Side-chain changes in a minibinder against ribosomal protein bL21

The target was large ribosomal subunit protein bL21, from Bacteria candidate phyla: MDKNIENKKFAIIKLAGTQLKVFEGKQYEVNKLDGKKGDTLEIKDVLLVSDGENTKLGTPLVEGSKVVLEITSQKKDDKIDVFKYKSKSRYRRSAGHRSLISRVSVKEIV

The starting design was a 78-residue minibinder: GVAELRRILGLMQRALRERDFDRVGEHHDDFLEALLALYEGVQGYPGRERRRIMREAMRLLARVNALMRRARRLERNQ

Backbone model:
């Protein structure tokens, strides 16, 4: 943290198969989420929440808490090319898998 | 487990006595990570043992919360 003790609200959430510590107003990259740029998501899988003075641990989740995210960037190049007739052996320059990443901004931690 | 939480709380208390607020913050993060790890680790225990462990962990969290409130007050008054 840039400052050791600020009155910053944060949460630890379970999202996209991972556990993530998030602060209001910050952006994070996560495994791809359903939705479009600009969509908001409410994450109720809150494992822990703090307002800077009090930290609450969920058992297993913190009741009544949520994290509101906005999708700020989305990888949309999930085209599926189903060619049953691949013509002749040809060089494939890149067979890399596309990265499946969404960028989200934390709008609110309740 | 709980011993680790107590050890980290001790580190936080020492850092606060030394007014090393950066270190208080660092140990606070360590405490929260250890607390989540403990919670995950006890899910396979019998209910009575799990509840006993978590009761002590929650007592330590309450002490950490009080320590953080005091630390914030002291830092602001510098």
């Amino acid at each position: 943290m840039d400052k050791n003790i600020e009155n910053k609200k944060f949460a630890i959430i379970k999202l996209a198969g991972t556990q993530l510590k998030v602060f209001e107003g910050k952006q994070y990259e996560v495994n791809k989420l359903d939705g479009k740029k600009g969509d908001t998501l409410e994450i109720k899988d809150v494992l822990l929440v703090s307002d800077g003075e009090n930290t609450k641990l969920g058992t297993p989740l913190v009741e009544g808490s949520k994290v509101v995210l906005e999708i700020t960037s989305q990888k949309k190049d999930d085209k599926i090319d189903v060619f049953k007739y691949k013509s002749k052996s040809r060089y494939r320059r890149s067979a890399g898998h596309r990265s499946l990443i969404s960028r989200v901004s934390v709008k609110e931690i309740v | 487990g709980v011993a680790e939480l107590r050890r980290i709380l001790g580190l936080m208390q020492r850092a606060l006595r030394e007014r090393d607020f950066d270190r208080v913050g660092e140990h606070h993060d360590d405490f929260l990570e250890a607390l989540l790890a403990l919670y995950e680790g006890v899910q396979g225990y019998p209910g009575r043992e799990r509840r006993r462990i978590m009761r002590e962990a929650m007592r330590l969290l309450a002490r950490v919360n009080a320590l953080m409130r005091r630390a914030r007050r002291l830092e602001r008054n510098q």

The site lay mostly on target strands, where F10, I12, F23, L47, L48 and L57 offered a hydrophobic surface. With them came K8, Q19, K21, a polar stretch from G52 to T55, and a loop from G58 to P60. The binder met the site with helices 2 and 3.

All structures here, and every gain, loss or tie, were computed rather than measured. Each variant was a change to the binder, compared with the parent, meaning the best design up to that point.

With L to Y at position 61, predicted affinity was much lower. This helix 3 leucine had rested against target T55, and the variant could not be placed reliably. The aromatic ring may have fitted that spot poorly.

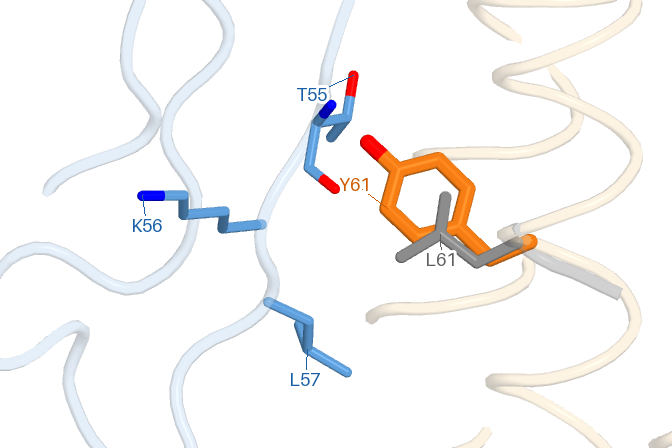
L to Y at position 61, overlaid on the parent's pose, with the old side chain gray, the new one orange, and target T55, K56 and L57 blue. Each close-up shows one of several predicted models, with close polar atoms joined by dashes; the discussion ignores those that don't recur across predictions.

Combining V to I at position 2, N to Q at position 65 and A to S at position 71 was computed to be strongly unfavorable, leaving no dependable pose. Binder N65 had hydrogen-bonded to target N54 and the T55 backbone, while the other two made little or no contact. That made position 65 the likeliest cause, though it was not isolated.

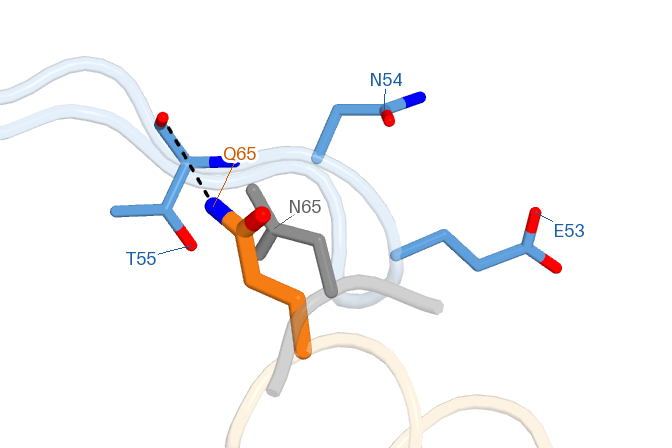
N to Q at position 65, with target E53, N54 and T55.

R to L at position 72 left predicted affinity about the same, and the parent stayed. Leucine gave up a salt bridge from helix 3 to target E53, but still touched I5 and E53 and added G52. Packing may have made up for the lost charge pair.

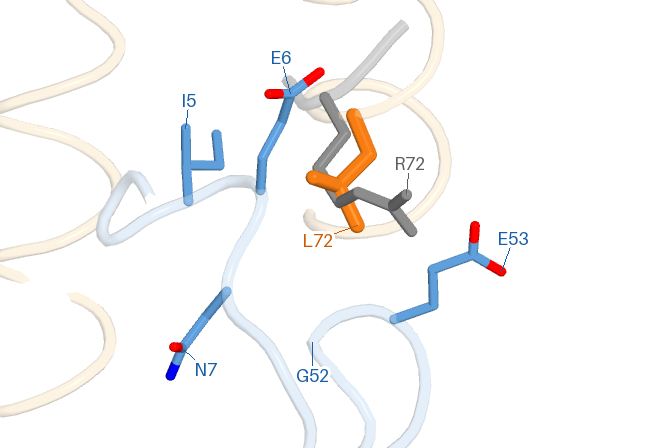
R to L at position 72, with target I5, E6, N7, G52 and E53.

L to Q at position 61 gave much lower predicted affinity. No convincing complex formed in the model, perhaps because a polar amide was a poor substitute for leucine against target T55.

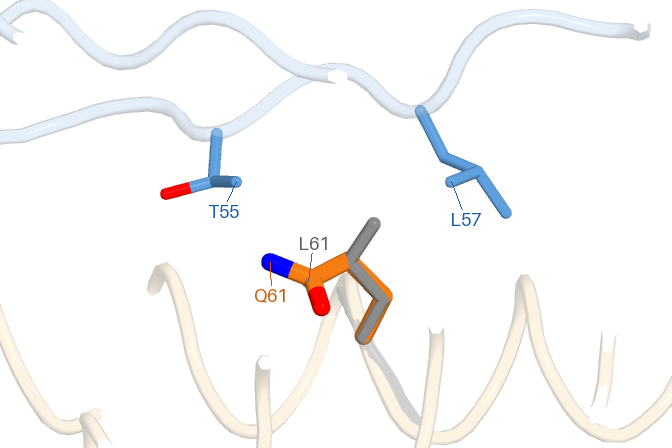
L to Q at position 61, overlaid on the parent's pose beside target T55 and L57.

Y to I at position 39, M to Q at position 68 and E to K at position 75 were together computed to be unfavorable. The helix 2 tyrosine had lain against target T59 and P60, while the other two only grazed the target's N-terminal end. Losing the ring may have mattered, but the pose was uncertain and the effects could not be separated.

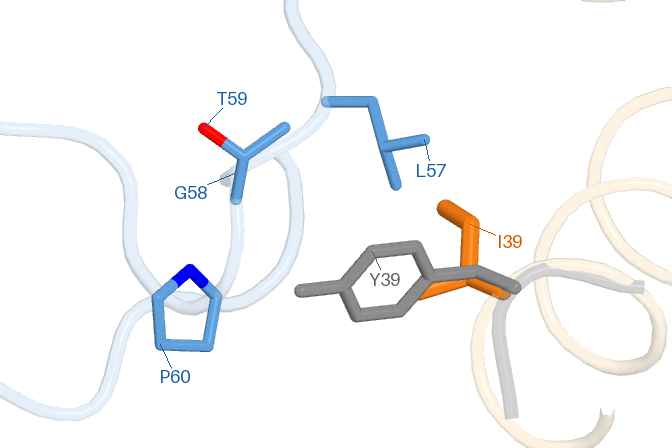
Y to I at position 39, overlaid on the parent's pose beside target L57 to P60.

Predicted affinity was much lower with L to I at position 61, again without a reliable pose. Since even an equally hydrophobic isomer failed, leucine's shape seemed to matter beside target T55.

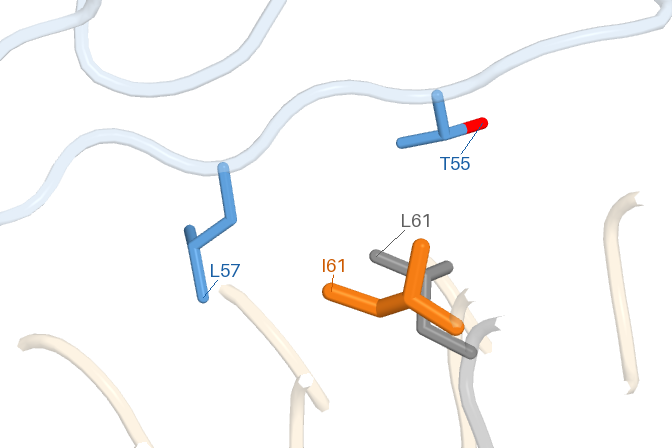
L to I at position 61, with target T55 and L57.

G to D at position 25 was computed to be strongly favorable, and this variant became the parent. Neither residue held a consistent target contact, so direct interactions did not explain it. Elsewhere, binder M68 reached target E53, binder R72 bonded to the target G52 backbone while nearing K8, and binder L61 left target T55. Replacing a flexible glycine may have steadied helix 2.

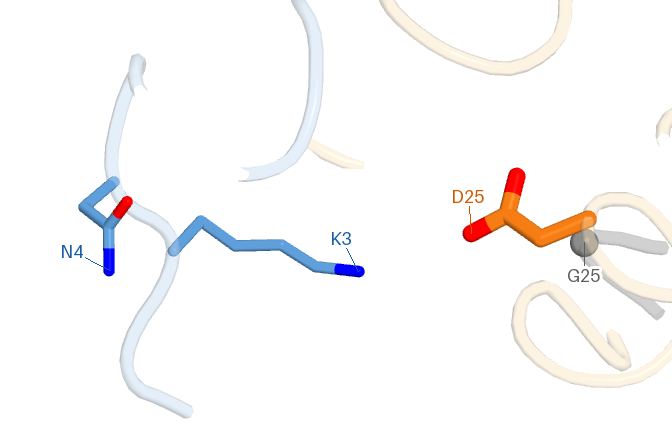
G to D at position 25, with target K3 and N4.

With D to R at position 25, L to P at position 36 and R to V at position 76, predicted affinity was much lower, and no clear pose emerged. Binder L36 had contacted target I12 and L57, and binder R76 had paired with target E53. Proline probably disrupted helix 2, though either charge change could have contributed.

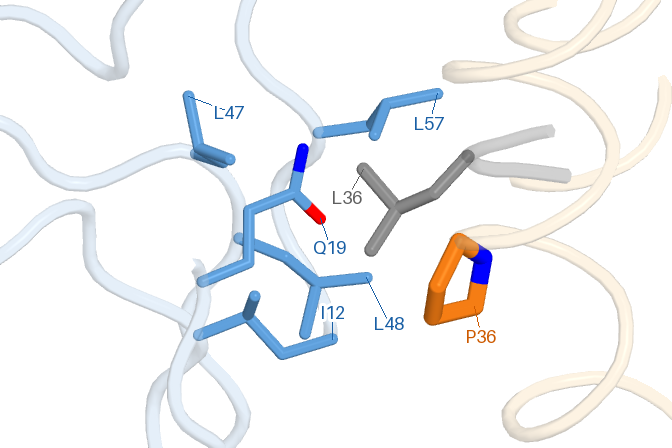
L to P at position 36, with target I12, Q19, L47, L48 and L57.

R to D at position 72 was computed to be very unfavorable. Arginine had lain against target K8 and E53 and bonded to the G52 backbone, whereas the variant had no trustworthy placement. Aspartate cannot donate that bond and might have repelled target E53.

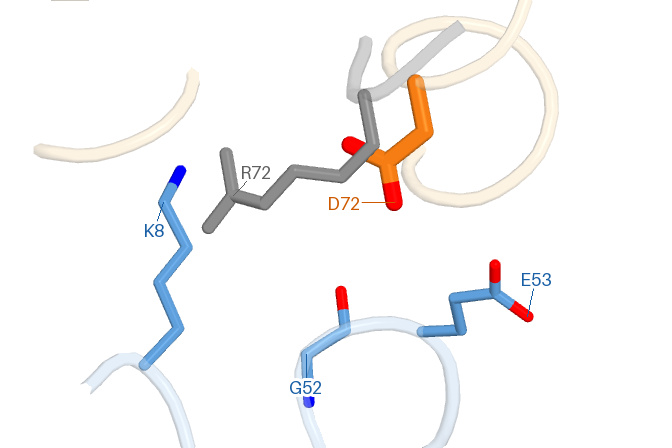
R to D at position 72, with target K8, G52 and E53.

N to D at position 65 gave higher predicted affinity and was carried forward. Aspartate kept the hydrogen bond to the target T55 backbone and added one to its side chain, plausibly because a carboxylate is a good acceptor. Binder L61 also regained target T55, and binder L36 reached target L47.

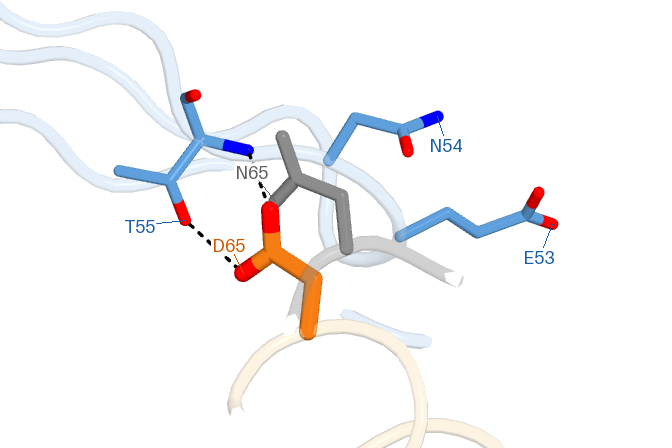
N to D at position 65, with target E53, N54 and T55.

After D to S at position 65, predicted affinity was much lower. Serine only brushed target E53 through T55 and lost the hydrogen bonds, probably for lack of reach.

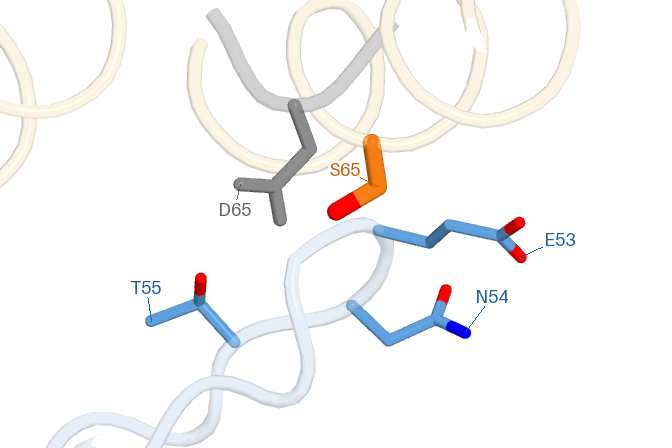
D to S at position 65, with target E53, N54 and T55.

L to V at position 36 was computed to be strongly unfavorable. Leucine had nestled against target I12, L47 and L48. The shorter valine hardly reached them, which likely left this hydrophobic patch underfilled.

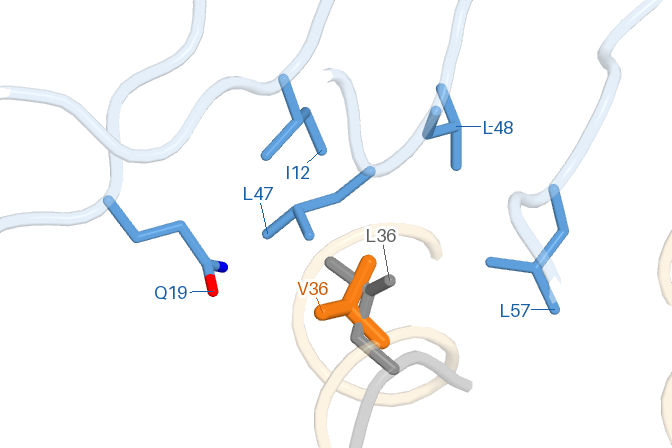
L to V at position 36, with target I12, Q19, L47, L48 and L57.

For D to T at position 65, predicted affinity was far lower, with no settled pose. A short, branched threonine may have been unable to replace aspartate's contacts with target N54 and T55.

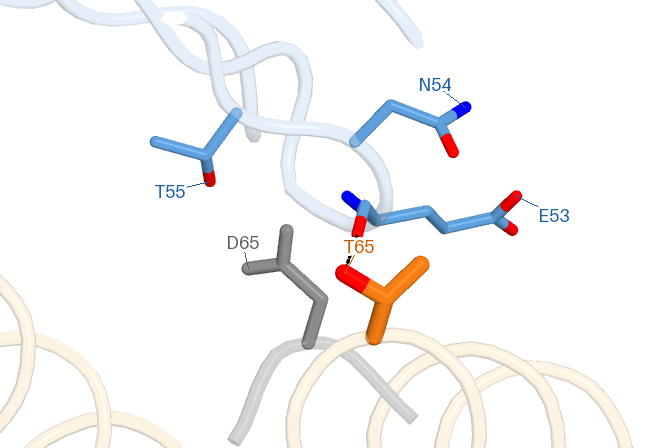
D to T at position 65, with target E53, N54 and T55.

Y to H at position 39, E to M at position 56 and D to E at position 65 together gave much lower predicted affinity. Histidine traded target T59 and P60 for L57 and a bond to the G58 backbone, while binder M58 lost target L57. Glutamate kept the bonds to target T55, and position 56 stayed off the interface. This cast suspicion on the histidine without proving it responsible.

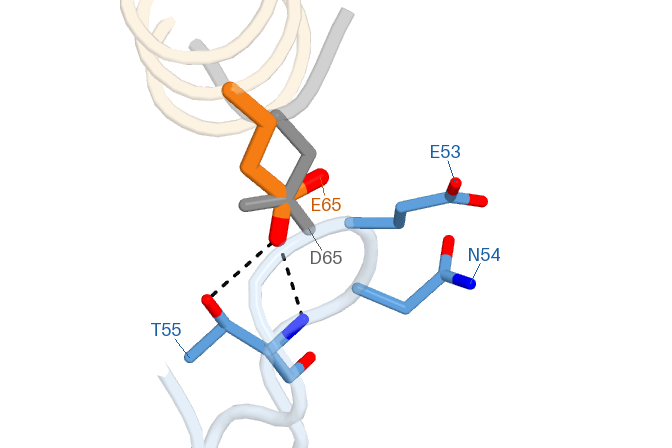
D to E at position 65, with target E53, N54 and T55.

Y to F at position 39 was computed to be unfavorable. Both rings lay against target T59 and P60, so the contacts did not reveal why the hydroxyl helped.

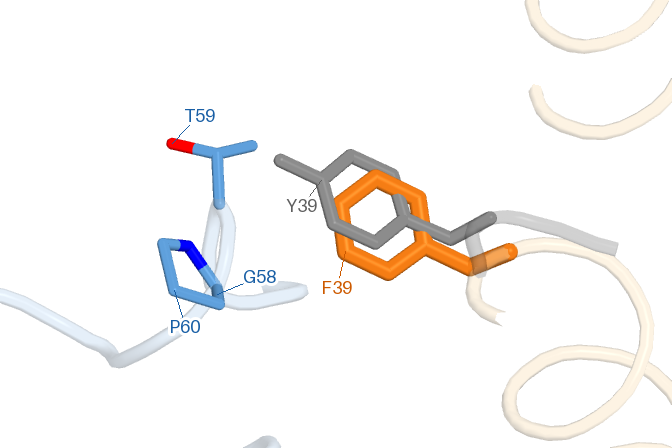
Y to F at position 39, with target G58, T59 and P60.

L to F at position 36 made predicted affinity much lower. The binder could no longer be positioned with confidence, suggesting that the ring was too bulky for leucine's place by target I12, L47 and L48.

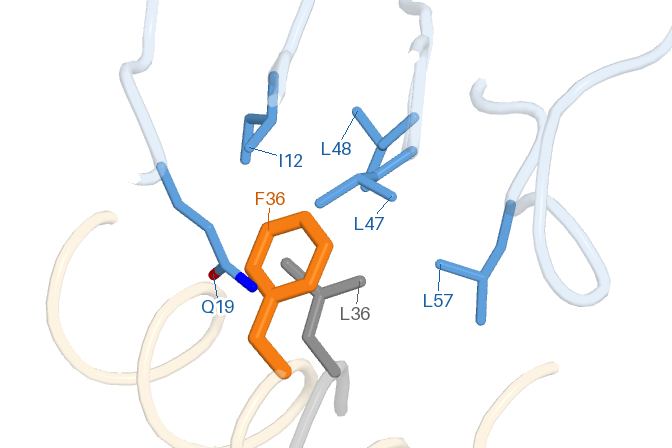
L to F at position 36, with target I12, Q19, L47, L48 and L57.

L to I at position 36 was computed to be roughly neutral and was not kept. Isoleucine preserved the contacts with target I12, L47 and L48, so size seemed to matter more here than branching.

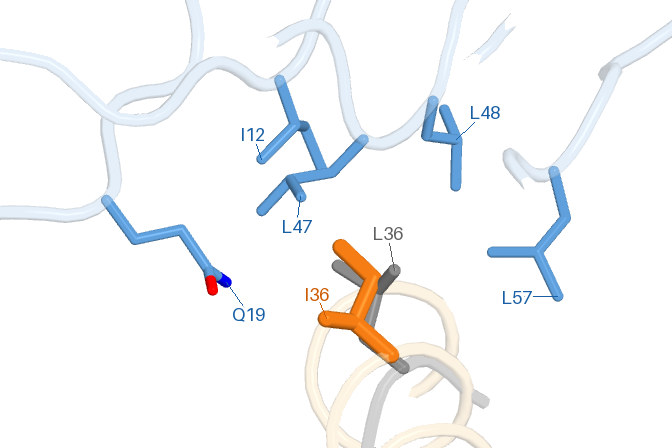
L to I at position 36, with target I12, Q19, L47, L48 and L57.

With D to V at position 29, L to A at position 32 and E to Q at position 40, predicted affinity was higher, and all three helix 2 changes were kept. Valine exchanged a salt bridge to target K21 for packing against F10, K21 and F23. Alanine still touched target F10 and L48 but lost I12, and glutamine made a new hydrogen bond to target Q19. Binder D25 also paired with target K8, while binder H28 gained a bond to the target T55 side chain and binder D65 lost its own. Covering the target's aromatic residues may have helped, but no single change could be credited.

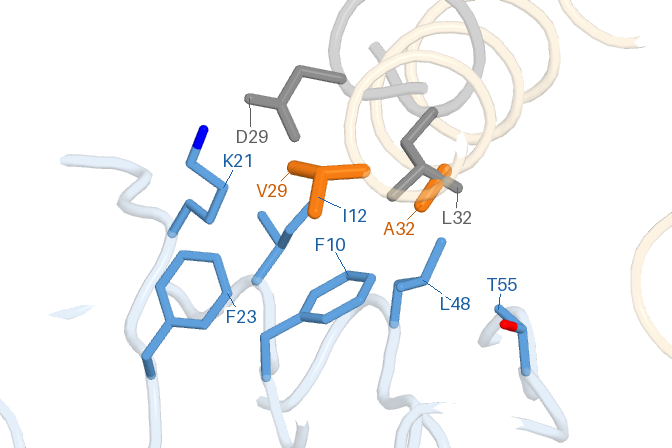
L to A at position 32 and D to V at position 29, with target F10, I12, K21, F23, L48 and T55.

D to Y at position 65 left predicted affinity essentially unchanged, so the parent stayed. Tyrosine lay against target E53 and N54 without bonding to the T55 backbone. Its packing may have compensated, or this parent may have depended less on position 65.

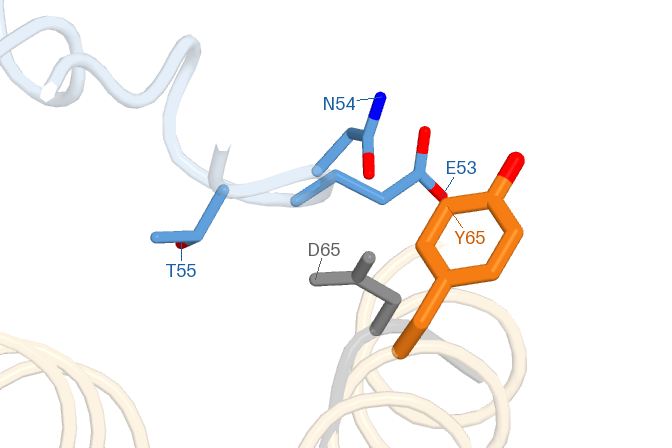
D to Y at position 65, with target E53, N54 and T55.

The best design carried D25, V29, A32, Q40 and D65, and its predicted affinity was much higher than the starting design's: GVAELRRILGLMQRALRERDFDRVDEHHVDFAEALLALYQGVQGYPGRERRRIMREAMRLLARVDALMRRARRLERNQ

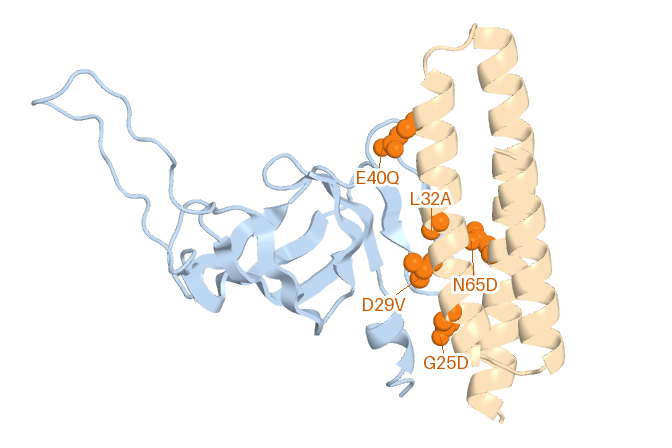
The whole final complex, with the target pale blue, the binder pale orange, and side chains that differ from the start as orange spheres.

Overall, the predictions favored a helix 2 that covered the target's hydrophobic strands. That meant leucine or isoleucine at position 36 against target I12 and L47, and tyrosine at 39 against target T59 and P60. They also favored aspartate over glycine at 25, and binder V29, A32 and Q40 as a set. On helix 3, facing target G52 to T55, they favored leucine at 61 and aspartate at 65, where tyrosine did about as well in the final design. Arginine suited position 72, as did leucine in the starting design. The choices to avoid were valine, phenylalanine and probably proline at 36, phenylalanine at 39, tyrosine, glutamine or isoleucine at 61, serine or threonine at 65, and aspartate at 72.